Biochemist: The target is the Paracoccus protein moxZ: MAPADAAPDWLEVEDPRTPEAFLAGASGLPAAQLAPSLATLTAHYRESPRMIANRVLQLWREYPDVSLDRMMADLVPPADAPQQSLGPVAQQYRVLRDRGADHAEALAGARGGAGR

The starting design is a 93-residue minibinder: MKSGKLYKKIMKKVVKYLREQLKKKKNPKEILKSIMEKLKKAMSKITDPREKNMLKYSWKEAQYYLTEYEKNGTGSTKKIKKLIETWEVVVEQ

Predicted complex (target, then binder):
Amino acid sequence: MAPADAAPDWLEVEDPRTPEAFLAGASGLPAAQLAPSLATLTAHYRESPRMIANRVLQLWREYPDVSLDRMMADLVPPADAPQQSLGPVAQQYRVLRDRGADHAEALAGARGGAGR
Amino acid sequence: MKSGKLYKKIMKKVVKYLREQLKKKKNPKEILKSIMEKLKKAMSKITDPREKNMLKYSWKEAQYYLTEYEKNGTGSTKKIKKLIETWEVVVEQ
């Protein structure tokens, strides 16, 4: 039976894949390309690389009008931003996109307005 | 894309519940189990695929932290606060 009810793009705690291999398998992009982007996000957000991978892939699947690598690059916060979880940023992005914002508008609001 | 109106209502209740349980210093494992049950029950009542999918991923977040707790035996209060921080964004909109 195909795992139709499994969350297709979610890296479980027990999954043996690295987060970059997980993203590569889901996106078709090379893991070598994704690993530096993931490391950059992990340096800026207070979350594990595994959860960051889950959040960026979920966003990309929901809003595939931009590539995964562009999504990841654009989620890097400004240098002076306080460190926070990626979770609130991703949620604000969703809220703005669901209200009709495009990628650039949603990103600007999410990075500047998380927690408003 | 359509906003998650039902998702927002459900998550408002879940966030309120999480805050109350943390204030009462309830066991984090039991808190996570309870919100997973609440989210699963909500998913069974929702027909809209987008809102159902939003609930599914919230359930997955809670499950992830519950599984971490069960494997590692470490407290999950910080992880529950991270769930609140994430989910309150939609509640406050």
């Amino acid at each position: 039976m195909a795992p139709a009810d499994a969350a297709p793009d979610w890296l479980e705690v027990e999954d043996p894949r690295t987060p970059e291999a997980f993203l590569a398998g889901a996106s078709g992009l090379p893991a070598a390309q994704l690993a530096p982007s993931l490391a950059t996000l992990t340096a800026h957000y207070r979350e594990s690389p595994r959860m960051i991978a889950n959040r960026v892939l979920q966003l990309w699947r929901e809003y595939p009008d931009v590539s995964l690598d562009r999504m990841m690059a654009d989620l890097v916060p400004p240098a002076d931003a306080p460190q926070q979880s990626l979770g609130p940023v991703a949620q604000q992005y969703r809220v703005l996109r669901d209200r009709g914002a495009d990628h650039a508008e949603a990103l600007a609001g999410a990075r500047g307005g998380a927690g408003r | 894309m359509k906003s998650g109106k039902l998702y927002k209502k459900i998550m408002k209740k879940v966030v309120k519940y999480l805050r109350e349980q943390l204030k009462k210093k309830k066991n984090p494992k039991e808190i996570l189990k309870s919100i997973m049950e609440k989210l699963k029950k909500a998913m069974s009542k929702i027909t809209d695929p987008r809102e159902k999918n939003m609930l599914k991923y919230s359930w997955k977040e809670a499950q992830y932290y519950l599984t971490e707790y069960e494997k590692n035996g470490t407290g999950s209060t910080k992880k529950i606060k991270k769930l609140i921080e994430t989910w309150e964004v939609v509640v406050e909109q």

Where does it sit?

Structural biologist: All structures and effects here are computed, not measured. The binder's helix 3 covers the target's W10, E12, V13, M51 and R55, while helix 4 and the tail run along the target's G87 to R99.

Biochemist: The first candidate changes the binder's L to E at position 6, K to Q at position 78 and K to D at position 82.

Structural biologist: Predicted affinity rises, making this the incumbent. On helix 4, K82 hydrogen-bonded to the target's R46 backbone; D82 instead forms a salt bridge with target R55, despite nearby E47. Binder T86 also gains a hydrogen bond to R55. E6 makes no lasting contact and Q78 only grazes target R46, so the new charge pair is the likeliest explanation.

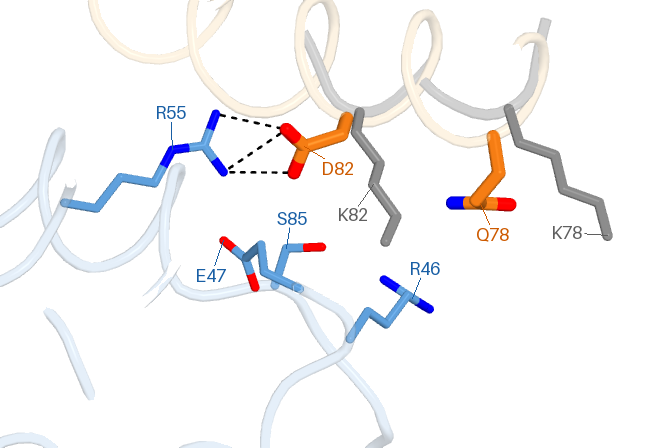
Mutations at 82 and 78 near target R46, E47 and R55, with old side chains gray, new ones orange and target residues blue. In every panel, a dashed line is a polar contact in that particular model; a bond that most other predictions lack is treated as absent in the text.

Biochemist: What about K to R at position 2, R to K at position 50 and Y to V at position 65?

Structural biologist: Predicted affinity falls. R2 merely brushes target D98, and K50 keeps the salt bridge to it. On helix 3, the smaller V65 loses tyrosine's contact with target M51, while binder D82 switches from target R55 to R46. Either could contribute.

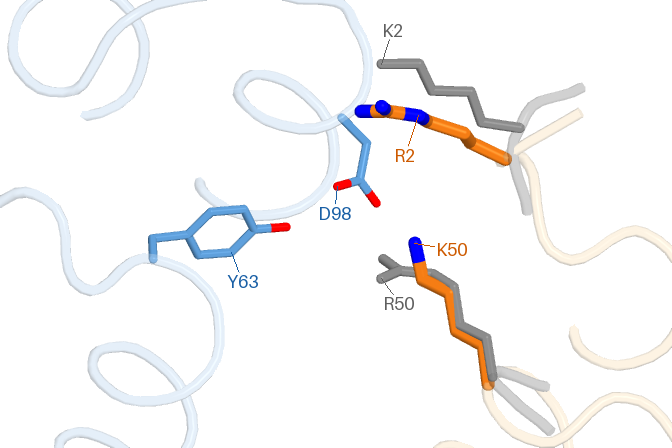
Mutations at 50 and 2 near target Y63 and D98.

Biochemist: And N to A at position 53, Y to V at position 65 and Q to N at position 93?

Structural biologist: Again, predicted affinity falls. Position 53 has no stable contact either way. In the tail, the shorter N93 holds target V95 and R99 but loses Q92. V65 misses target M51, and binder D82 and T86 both release R55, which may matter more.

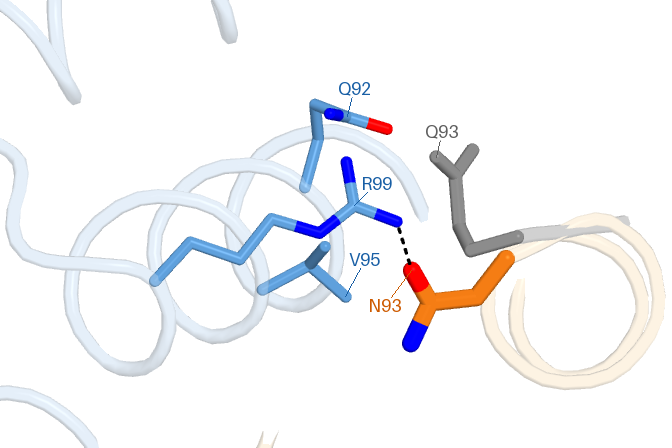
Q to N at position 93 beside target Q92, V95 and R99.

Biochemist: Next, Y to M at position 7, L to N at position 83 and Q to R at position 93.

Structural biologist: Predicted affinity falls sharply. Positions 7 and 83 were marginal contacts. R93 gives up glutamine's hydrogen bonds to target Q92 and R99, and binder D82 loses target R55. Blame cannot be assigned to one mutation.

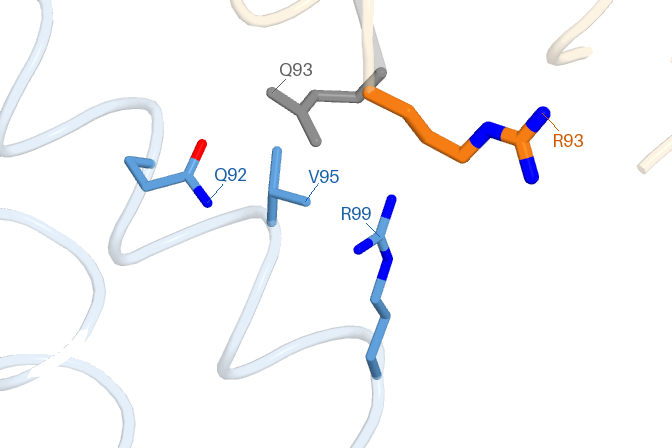
Q to R at position 93 beside target Q92, V95 and R99.

Biochemist: How about R to Y at position 50, Q to H at position 63, D to V at position 82 and T to S at position 86?

Structural biologist: That brings a large fall in predicted affinity. V82 rests against target E47 but cannot pair with R55, and S86 loses both R55 and Q91. Y50 reduces the salt bridge with target D98 to a hydrogen bond, while H63 stays peripheral. Losing two charge pairs is plausibly costly.

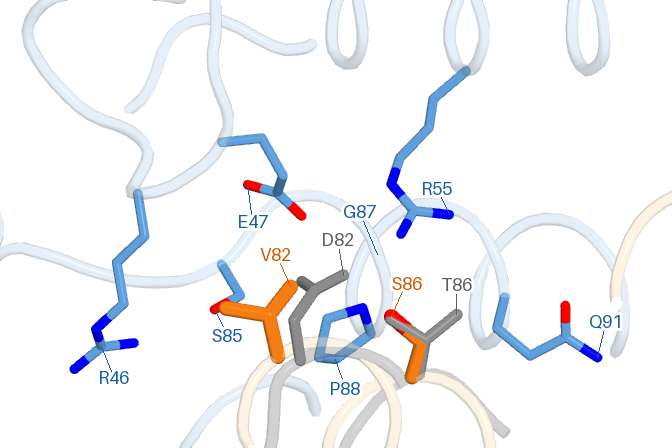
Mutations at 86 and 82 near target E47, R55 and G87.

Biochemist: Take K to S at position 40, E to D at position 61, E to R at position 68 and V to I at position 89.

Structural biologist: Predicted affinity falls steeply. On helix 3, the shorter D61 keeps target R55 but loses W10, and R68 settles against V13. I89 loses target Q92, S40 stays uninvolved, and binder D82 parts from R55. The cause is not isolated.

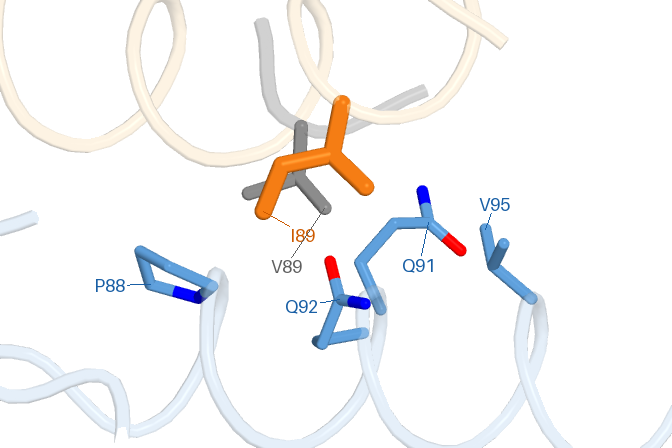
V to I at position 89 beside target P88, Q91 and Q92.

Biochemist: What of S to F at position 3, Y to T at position 64, S to G at position 76 and Q to N at position 93?

Structural biologist: Predicted affinity rises, and all four carry forward in the new incumbent. Where serine made no lasting contact, F3 lies against target Q91, R94 and V95, and the binder's first two residues gain backbone hydrogen bonds to D98. The ring plausibly anchors this loop. On helix 3, T64 trades tyrosine's packing on target E12 and V13 for a hydrogen bond to W10, keeping M51. N93 retains target V95 and R99, and G76 makes no contact. Credit belongs to the set.

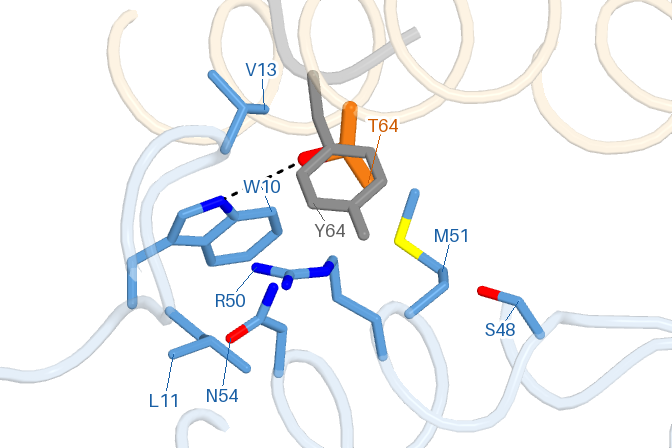
Y to T at position 64 near target W10, V13 and M51.

Biochemist: Now K to N at position 2, E to D at position 61, E to T at position 85 and T to E at position 86.

Structural biologist: Predicted affinity falls. E86 adds a salt bridge to target R55 and T85 leans on P88, but D61 loses W10, and the binder's first two residues lose their backbone bonds to D98. Apparently the extra charge pair does not compensate.

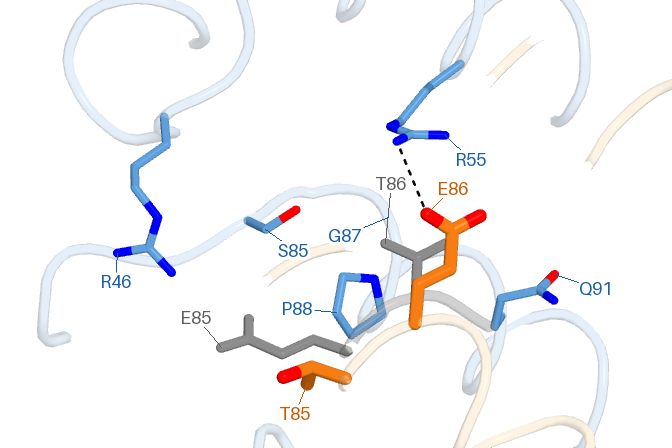
Mutations at 86 and 85 near target R55, P88 and Q91.

Biochemist: Then M to W at position 1, Q to A at position 78, D to T at position 82 and V to S at position 89?

Structural biologist: The fall in predicted affinity is large, and the binder shifts. W1 lies against target Q91, V95 and D98, but the terminal backbone bonds vanish. S89 keeps valine's partners. A78 leaves target R46 and T82 leaves R55 and S85, probably loosening helix 4.

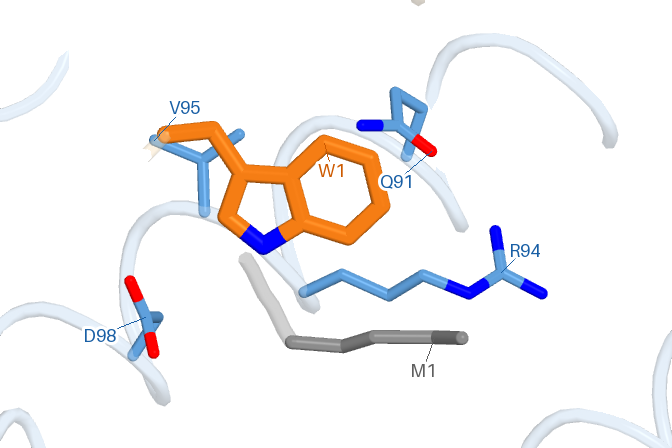
M to W at position 1 near target Q91, V95 and D98, with the old binder laid onto the new pose.

Biochemist: Consider Y to L at position 57, E to V at position 61 and E to R at position 68.

Structural biologist: Predicted affinity falls a long way, and no reliable placement emerges, so new contacts are unknown. In the incumbent, these helix 3 residues all make polar bonds: Y57 to target D9, E61 to R55 and E68 to S48. Leucine and valine cannot supply the first two.

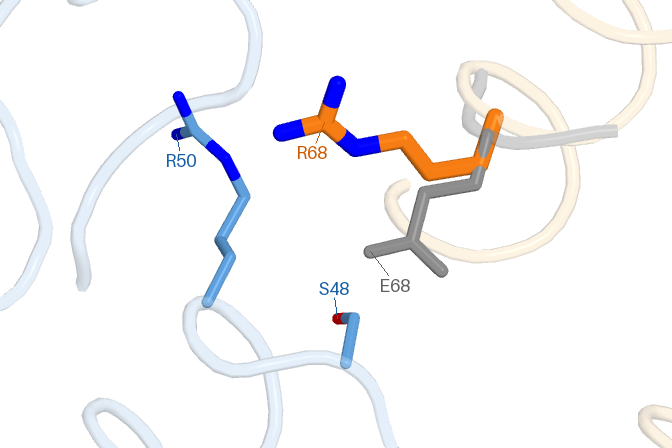
E to R at position 68 near target S48 and R50, with the variant laid onto the incumbent's pose.

Biochemist: And E to K at position 61, Y to R at position 65 and N to D at position 93?

Structural biologist: Predicted affinity falls heavily, again without a trustworthy pose. Positive charges replace the glutamate paired with target R55 and the tyrosine on M51, so repulsion from R55 is a reasonable guess. Whether D93 would keep asparagine's bond to target R99 is unknown.

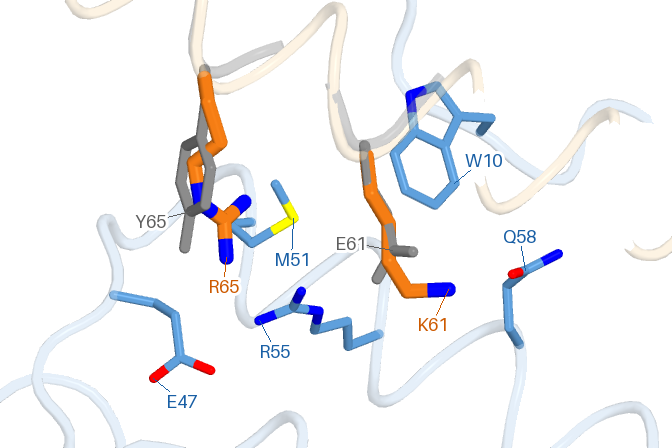
Mutations at 61 and 65 near target M51 and R55, with the variant laid onto the incumbent's pose.

Biochemist: What about Q to D at position 63, Q to S at position 78 and D to L at position 82?

Structural biologist: Here predicted affinity falls sharply. D63 swaps packing on target V13 for an unfavorable approach to acidic E12. S78 loses target R46, and greasy L82 cannot replace aspartate's bonds to R55 and S85. All three could hurt.

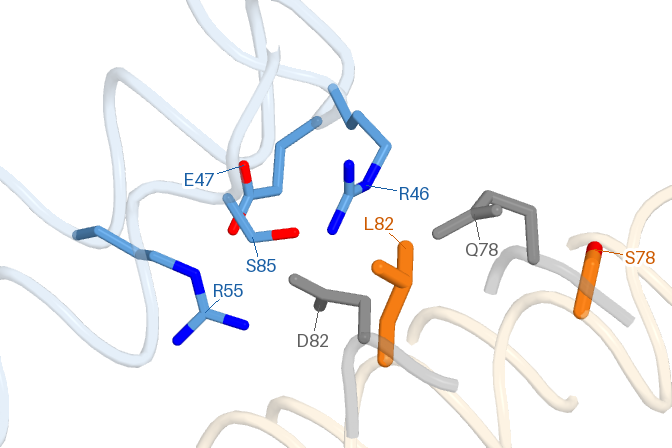
Mutations at 82 and 78 near target R46, R55 and S85.

Biochemist: Next, Y to M at position 65, D to F at position 82, L to V at position 83 and V to A at position 90.

Structural biologist: Predicted affinity falls markedly, and the binder moves. M65 loses target M51, and F82 lies on R46 without bridging to R55. Positions 83 and 90 had little contact to lose. The result again suggests that this arginine-rich patch prefers an acid at 82.

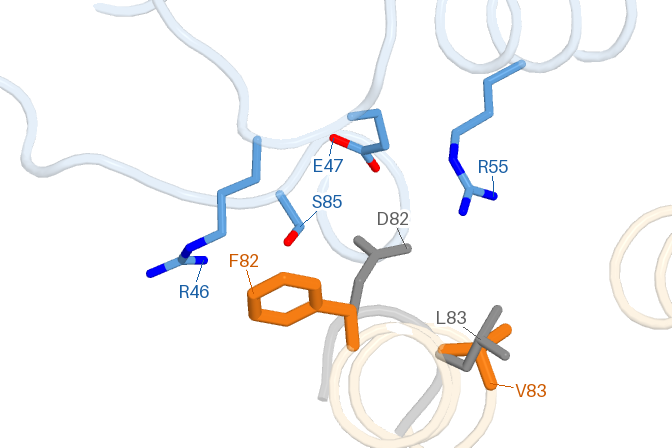
Mutations at 82 and 83 near target R46, E47 and R55.

Biochemist: How about E to D at position 61, Y to V at position 65 and E to A at position 85?

Structural biologist: Predicted affinity holds about level, and the incumbent stays. D61 loses target W10 and M51 but keeps R55, V65 now reaches M51, and A85 remains marginal. The terminal bonds to target D98 go, while binder D82 gains R46. So neither D61 nor V65 necessarily explains the earlier falls.

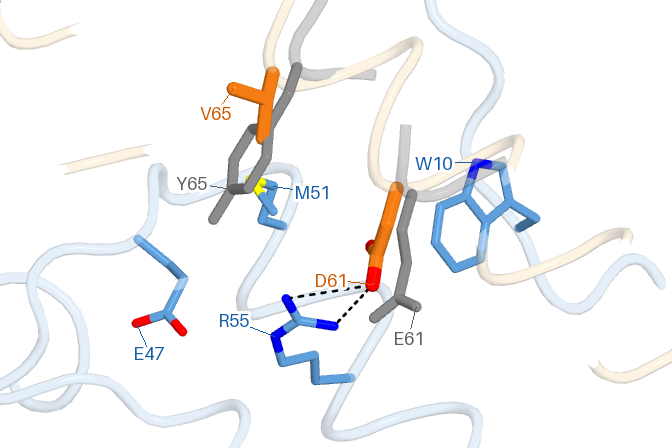
Mutations at 61 and 65 near target W10, M51 and R55.

Biochemist: Take E to K at position 61, Y to F at position 65, E to R at position 68 and V to I at position 89.

Structural biologist: Predicted affinity falls drastically, with no dependable pose. The mutations at 65, over target M51, and 89, over P88, are conservative. Suspicion rests more on reversing the acids that bonded to target R55 and S48.

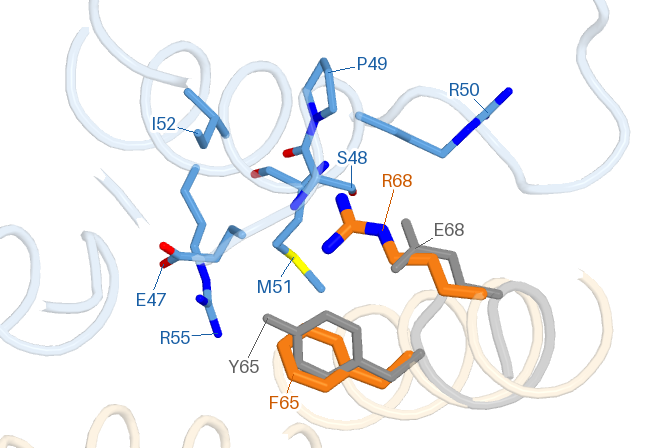
Mutations at 68 and 65 near target S48, R50 and M51, with the variant laid onto the incumbent's pose.

Biochemist: And Y to D at position 57, E to R at position 61, E to Q at position 68 and V to I at position 89?

Structural biologist: There is a steep fall in predicted affinity. R61 sits close to the target's R55 and R94, suggesting repulsion. D57 pairs with R55 but abandons tyrosine's packing on target D9 and W10. Q68 keeps the bond to target S48, and I89 adds Q92.

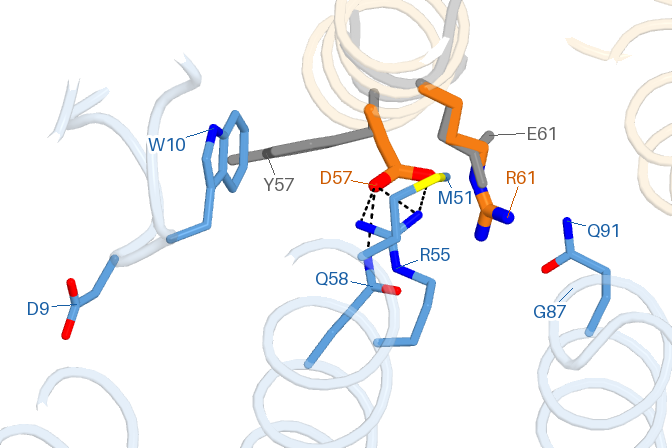
Mutations at 61 and 57 near target W10, R55 and Q58.

Biochemist: What about M to N at position 1, K to W at position 60 and N to R at position 93?

Structural biologist: Predicted affinity is essentially unchanged. On helix 3, W60 spreads over target P8, D9, W10 and E12, replacing lysine's salt bridge to E12. N1 loses its backbone bonds, R93 only skims target R99, and binder D82 loses R55. The broader packing may offset those losses.

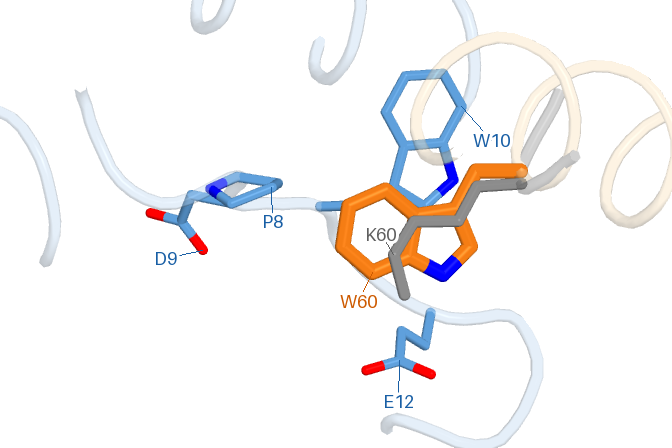
K to W at position 60 beside target P8, D9, W10 and E12.

Biochemist: Which design comes out best?

Structural biologist: The seventh candidate, which includes the first candidate's mutations. Its modelled interface is confident and its predicted affinity far above the start: MKFGKEYKKIMKKVVKYLREQLKKKKNPKEILKSIMEKLKKAMSKITDPREKNMLKYSWKEAQTYLTEYEKNGTGGTQKIKDLIETWEVVVEN

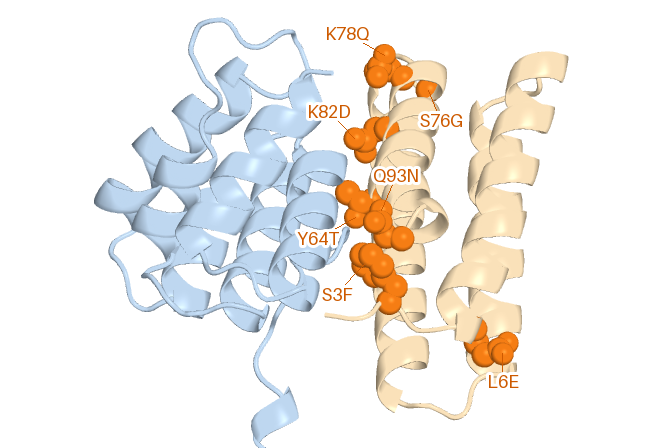
The final complex, target pale blue and binder pale orange, with side chains that differ from the start as orange spheres.

Biochemist: So what does this target want?

Structural biologist: The predictions favor acids at binder positions 61 and 82, facing target R55. Around target W10 and M51, they favor aromatic Y57, a small hydrogen-bonding T64 and nonpolar contact from 65. The target's P88 to R99 stretch suits an aromatic ring at binder position 3, valine at 89 and an amide at 93, with the amino-terminal backbone reaching D98. They disfavor positive or nonpolar residues at 61, uncharged replacements at 82 and possibly arginine at 68. Since mutations always came in groups, each preference remains an inference.